# Designing a minibinder against the strands of NapD

How does a small helical protein grip a row of beta strands whose greasy side chains lie among charged ones? Burying nonpolar surface pays, but any polar group that loses its water needs a new partner. This is the problem posed by our site on NapD, a chaperone from Gammaproteobacteria.

Target: MTEILHIASFIVRHREPGASALDDFLTGAPQMQCVARADGRSIVLCEGESETELMQAIDALQALQGVLGVSLVYHHAEPRDELLQEIEP

Starting binder, 89 residues: SPYEFLKKLSPKEAEKVYNKMAEELSKEFGIKVLSIGKFLGLRTKIKRETYVKAVEIVQKVIENLYNLSSEEAEKIVEKYLKKAIEELQ

Modelled complex:
């Protein structure tokens, strides 16, 4: 059975108070990490097992107080089992 | 180019180069670049493609965060990647 791993990055646009709401949310969401922030934008990386999980993450982020919008800017999906295999040199 | 050189490194060499680049970019831009590499490494076996993909993500993050052209973002990433490669040698 092959599990598909999705890796995505989002741009979260927010007002200044939205940064705190985002940070609080992320402490409970280990599959997501904020990796950059400037000028009312935060870049969030996300892992999911399906596109549905990624969409749910976007919806959750958009629901945060002070968030104006969320855009998907990177998405990659590949089989987890193949990613865990490495040919030694 | 620094990207082509990175593709030829062993996984351990590529990790060293990525970590050095990530350290410098994180200081310059306030980006958690190291977290991106750790995020991918925890999900996959370490291979040279892992760090090439991590650098591509970093380039996209810089591009979107600072509203730069792909060419401008690439030059920034290449600058720091080249410096890290030189320190490996």
């Amino acid at each position: 059975m092959t599990e598909i791993l999705h890796i995505a990055s989002f741009i979260v646009r927010h007002r200044e108070p939205g940064a705190s709401a985002l940070d609080d949310f992320l402490t409970g969401a280990p599959q997501m990490q904020c990796v950059a922030r400037a000028d009312g934008r935060s870049i969030v990386l996300c892992e999911g097992e399906s596109e549905t999980e990624l969409m749910q993450a976007i919806d959750a982020l958009q629901a945060l107080q002070g968030v104006l919008g969320v855009s998907l800017v990177y998405h990659h999906a590949e089989p987890r089992d193949e990613l865990l295999q490495e040919i030694e040199p | 180019s620094p990207y082509e050189f990175l593709k030829k490194l062993s996984p351990k060499e590529a990790e060293k180069v990525y970590n050095k680049m990530a350290e410098e970019l994180s200081k310059e831009f306030g980006i958690k670049v190291l977290s991106i590499g750790k995020f991918l490494g925890l999900r996959t076996k370490i291979k040279r493609e892992t760090y090439v993909k991590a650098v591509e993500i970093v380039q996209k993050v810089i591009e979107n965060l600072y509203n730069l052209s792909s060419e401008e973002a690439e030059k920034i990433v290449e600058k720091y990647l080249k410096k890290a490669i030189e320190e490996l040698q």

All structures and changes in binding here come from computation, not experiment. Each variant is compared with the parent sequence, meaning the best design so far.

## Helices 3 and 4

Problem: If the parent sequence acquires I36->Y and V61->Y, which way does predicted binding move?

Solution: Downward. Binder I36, in helix 3, rests on target V35 and L45, while binder V61, in helix 4, rests on target I43. The variant has no reliable docked structure. The rings may be too bulky, but neither can be blamed separately.

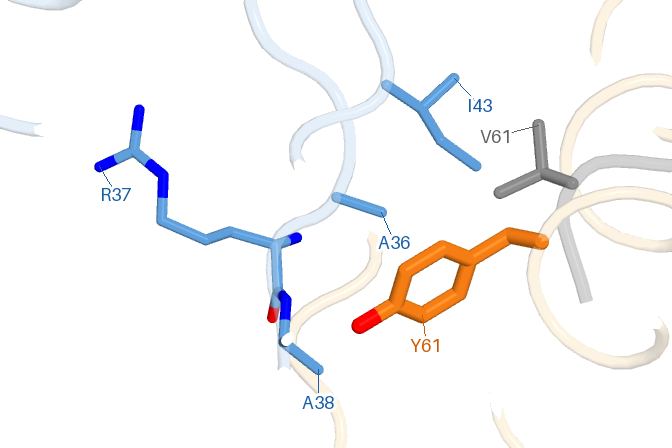
V61->Y near target A36, R37, A38 and I43, with the old side chain gray, the new one orange and target residues blue. These views use one predicted model apiece and draw its polar contacts as dashes; only those that persist from model to model count as bonds in the text.

Problem: Does S35->N leave predicted binding intact?

Solution: Yes, essentially untouched. The helix 3 serine only grazes target Q33 and V35, and asparagine finds no lasting partner. Binder L65 gains a backbone hydrogen bond to target R41, to no evident benefit. We keep serine.

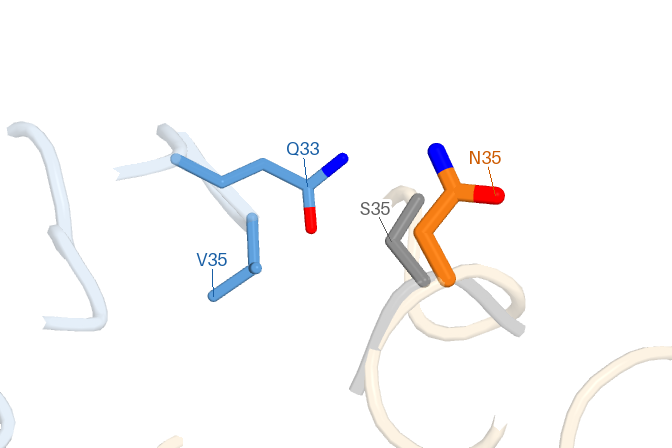
S35->N near target Q33 and V35.

Problem: Does L65->S hurt or help?

Solution: It hurts, by prediction. This helix 4 leucine lies against target A38 and I43, and with serine the binder cannot be placed with confidence. A small polar side chain presumably cannot replace that nonpolar cover.

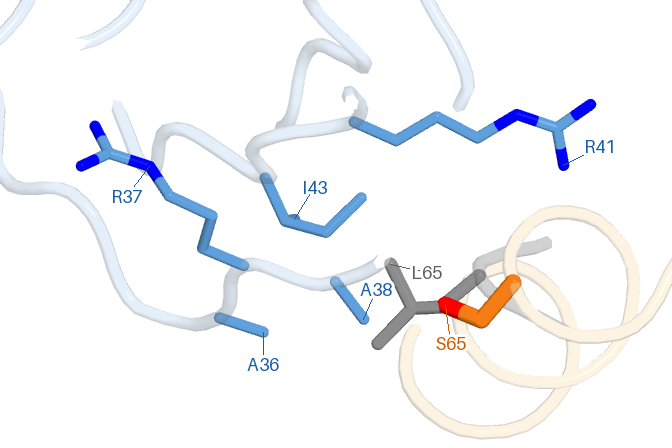
L65->S near target A36, R37, A38, R41 and I43.

## The loops and helix 3

Problem: Is K45->P likely to hurt the interaction?

Solution: No, it probably stays the same. The loop lysine brushes target L84, Q85 and E86, whereas proline settles against L84. That contact near the chain's end seems worth little, and lysine stays.

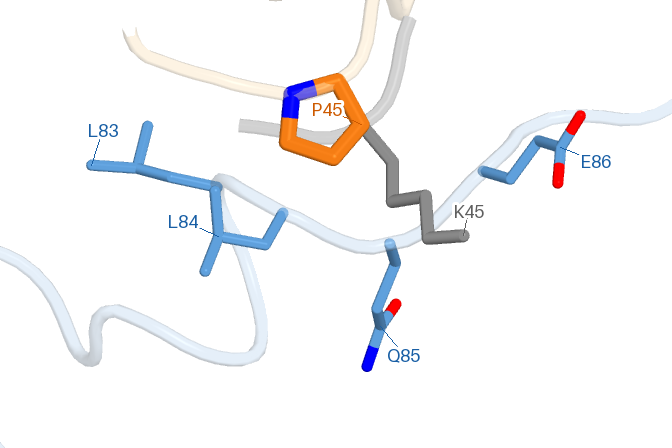
K45->P near target L83, L84, Q85 and E86.

Problem: Suppose we make R43->Y. Where does binding go?

Solution: Downward, most likely. From helix 3, the arginine lies against target E47 and forms a salt bridge with it. The variant yields no trustworthy complex, plausibly because neutral tyrosine cannot complement the carboxylate's charge.

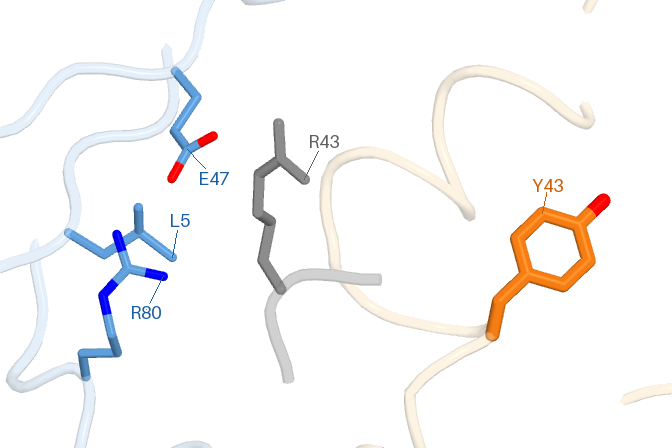
R43->Y near target L5, E47 and R80, with the variant laid onto the parent's pose.

Problem: Is binding expected to survive I31->A?

Solution: Yes, about unchanged. The loop isoleucine leans on target A36. Alanine loses that contact, while binder T44 picks up target L5. The A36 contact looks dispensable, but with nothing gained we retain isoleucine.

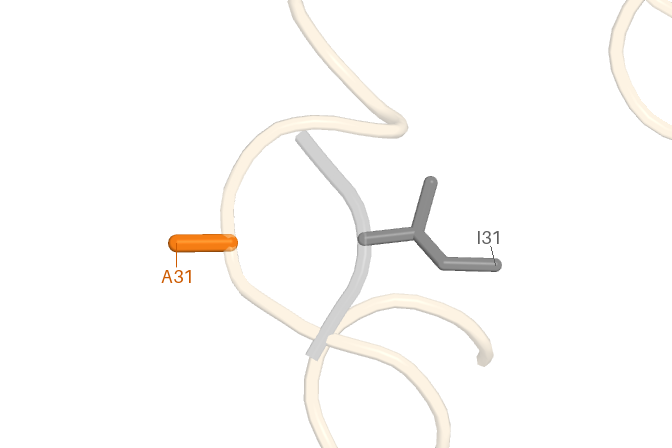
I31->A, with the old binder laid onto the new pose and no target residue near enough to draw.

Problem: Help or harm: what does K32->S do?

Solution: Neither, in the prediction. The loop lysine packs against target V35, and their backbones share a hydrogen bond. Serine keeps only a glancing touch. The contacts do not explain why this costs so little, and the parent sequence stands.

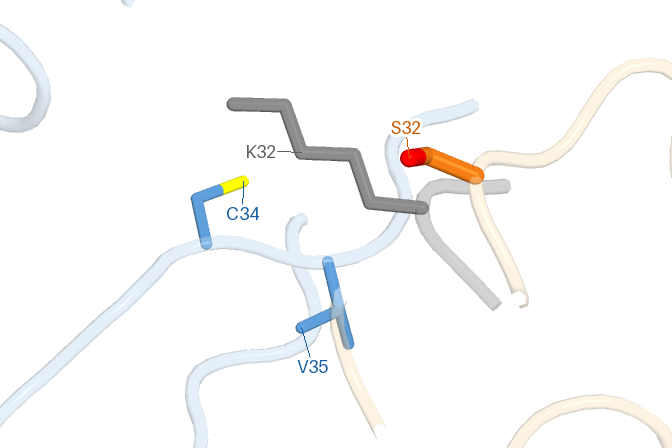
K32->S near target C34 and V35.

Problem: Would S35->A hurt the interaction?

Solution: No, it is predicted to help, and this variant becomes the parent sequence. Serine skims target Q33 and V35, and alanine skims only Q33, so contacts offer no explanation. Alanine favors helices more than serine or asparagine does, and may steady helix 3.

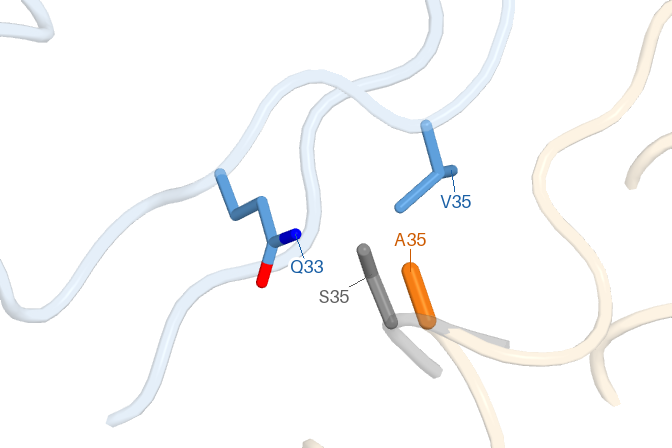
S35->A near target Q33 and V35.

Problem: With F39->P and R43->H together, which way does binding move?

Solution: Far downward, by prediction. Binder F39 spreads across target I7, Q33, L45, C46 and E47, and binder R43 pairs with E47. No convincing complex remains. Proline removes the ring and may kink helix 3, while histidine is shorter than arginine and mostly uncharged. We cannot divide the loss between them.

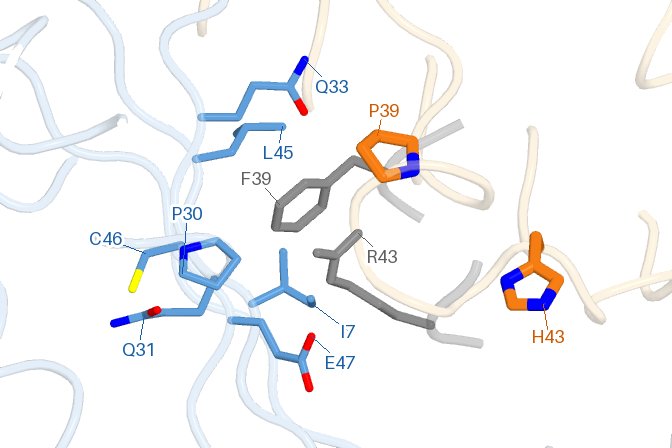
F39->P and R43->H near target I7, P30, Q31, Q33, L45, C46 and E47, with the variant laid onto the parent's pose.

Problem: Do G30->N and L42->R together leave binding intact?

Solution: Yes, and they improve it in the model, so both carry forward. The loop glycine hardly reaches target A36, but asparagine hydrogen-bonds to the backbone of target R37. In helix 3, leucine has no regular partner, but arginine hydrogen-bonds to target Q33. Binder K45 also gains target D81, while binder F39 loses target E47. Either new hydrogen bond could contribute.

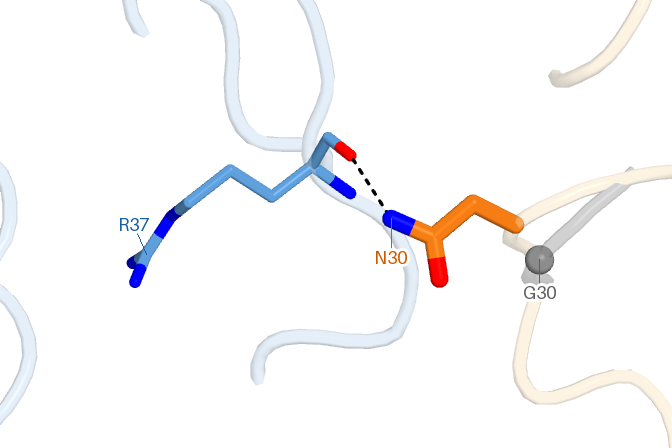
G30->N near target R37.

Problem: Does N30->Y hurt or help?

Solution: It is predicted to hurt. The hydrogen bond to target R37's backbone disappears, and tyrosine merely brushes target A36. A hydrogen bond gained between binder K53 and target H76 does not make up the difference.

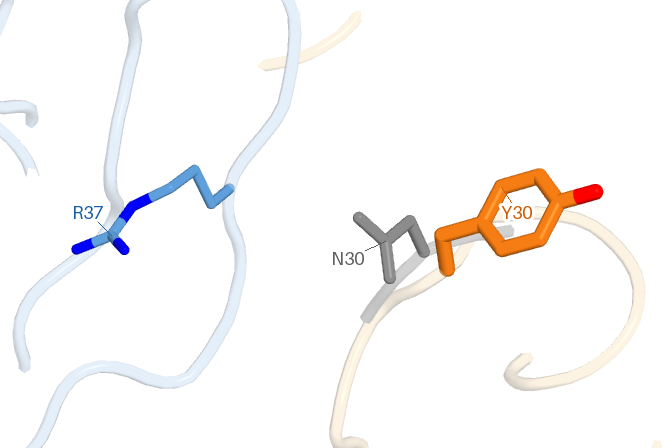
N30->Y near target R37.

Problem: Is N30->L likely to hurt?

Solution: Yes, it likely does. Leucine is close to asparagine in size, but its side chain cannot hydrogen-bond and only grazes target R37. Taken with tyrosine, this suggests that the loop suits a compact polar side chain. Asparagine stays.

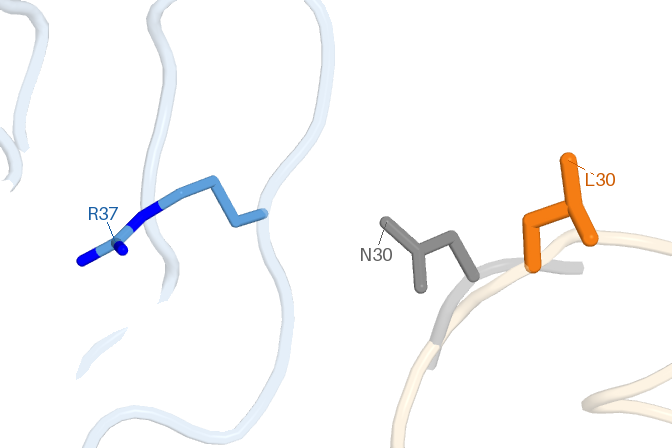
N30->L near target R37.

## Helix 4 and the loop at the strand edge

Problem: If the parent sequence acquires V61->T, where does binding go?

Solution: Upward, most likely, and we adopt the mutation. Threonine has valine's branched shape and still packs against target I43, while binder L65 gains contact with target R37. Helix 4 may sit a little differently, but no new hydrogen bond explains the gain.

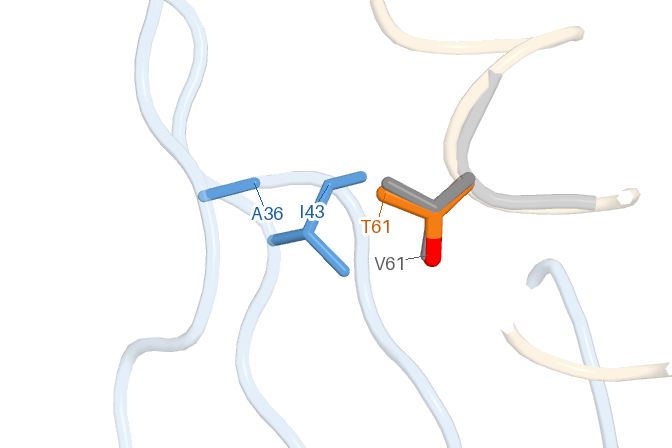
V61->T near target A36 and I43.

Problem: Does L65->D leave binding intact?

Solution: No, predicted binding is severely impaired. The leucine now lies against target R37, A38 and R41, with a backbone hydrogen bond to R41. Despite those arginines, aspartate gives no credible docking. As with serine, the likely loss is nonpolar packing, and burying a charge may add to the cost.

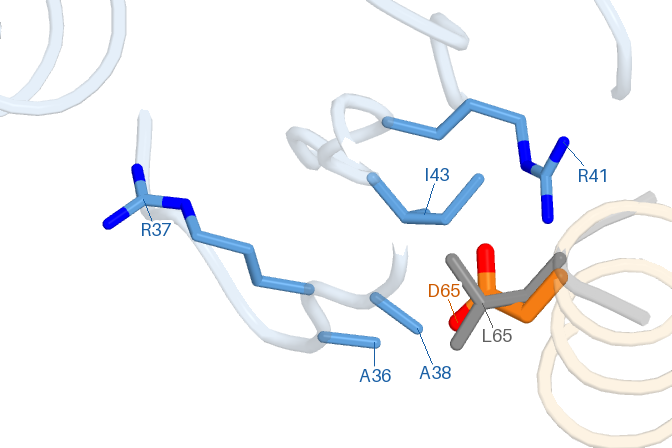
L65->D near target A36, R37, A38, R41 and I43.

Problem: Does K32->N help or hurt?

Solution: Neither, by prediction, so lysine remains. Asparagine preserves the packing and backbone hydrogen bond with target V35. Binder I57 loses target L45, and binder N30 loses its bond to target R37, which warns us against crediting that bond alone for N30's value.

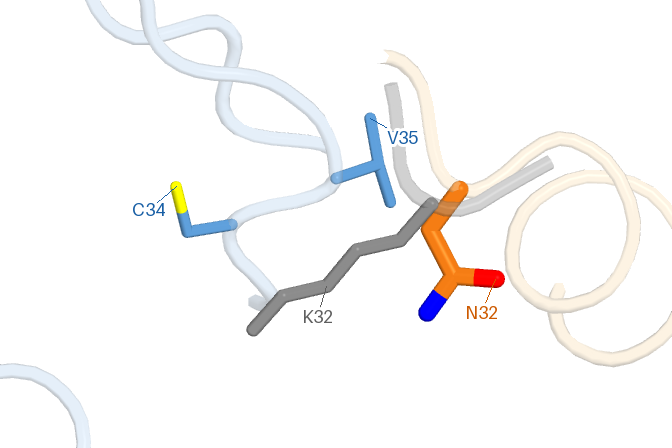
K32->N near target C34 and V35.

Problem: Are K32->Y and K53->N together likely to hurt?

Solution: Yes, the predicted loss is large. Tyrosine keeps lysine's contacts with target V35. In helix 4, binder K53 lies on target H76 and forms a salt bridge with target E78, whereas asparagine scarcely reaches these or Y74. The lost salt bridge is the natural suspect, though neither mutation is tested alone.

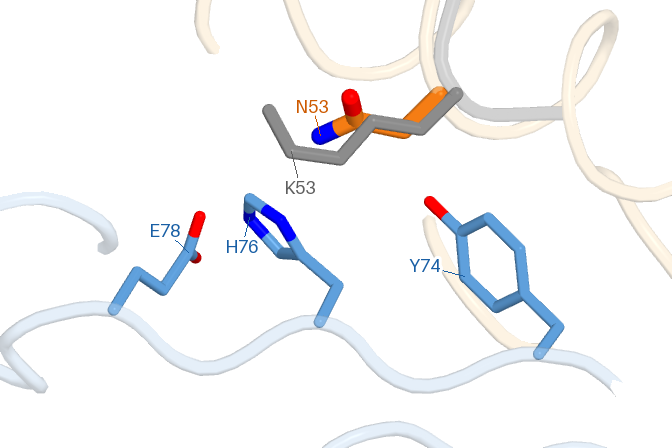
K53->N near target Y74, H76 and E78.

## The whole interface

The best design carries G30->N, S35->A, L42->R and V61->T. It is predicted to bind far better than the start, with a confidently modelled interface.

Final binder: SPYEFLKKLSPKEAEKVYNKMAEELSKEFNIKVLAIGKFLGRRTKIKRETYVKAVEIVQKTIENLYNLSSEEAEKIVEKYLKKAIEELQ

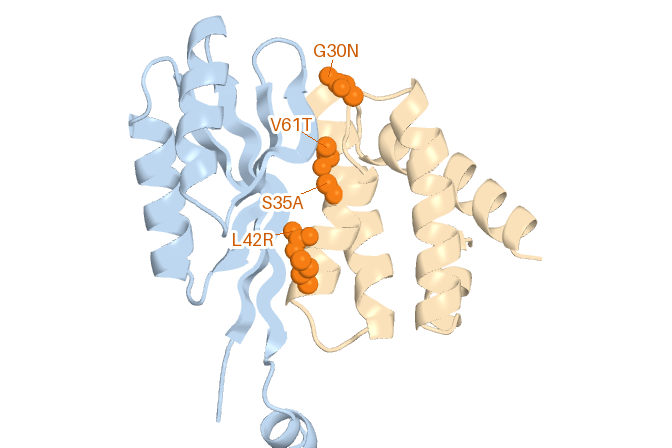
The final complex, with the target pale blue, the binder pale orange and side chains that differ from the start as orange spheres.

So what does NapD want? The predictions favor nonpolar cover across its strands. Binder L65 fits against target R37, A38 and R41, while binder I36, F39, L40 and I57 together cover target I7, V35, L45 and Y74, although these four are not tested singly. Around that cover, the models favor long, positive side chains: binder R43 for target E47 and, less certainly, binder K53 for target E78.

Elsewhere on the binder, the predictions favor asparagine at 30, alanine at 35 and a compact threonine at 61, over target I43. Arginine at 42 helps only as part of a pair, as far as we know. Positions 31, 32 and 45 tolerate the single mutations tried.

They argue against small polar or acidic residues at 65, tyrosine at 43, and leucine or tyrosine at 30. Tyrosines at 36 and 61, proline at 39 with histidine at 43, and tyrosine at 32 with asparagine at 53 are disfavored as pairs.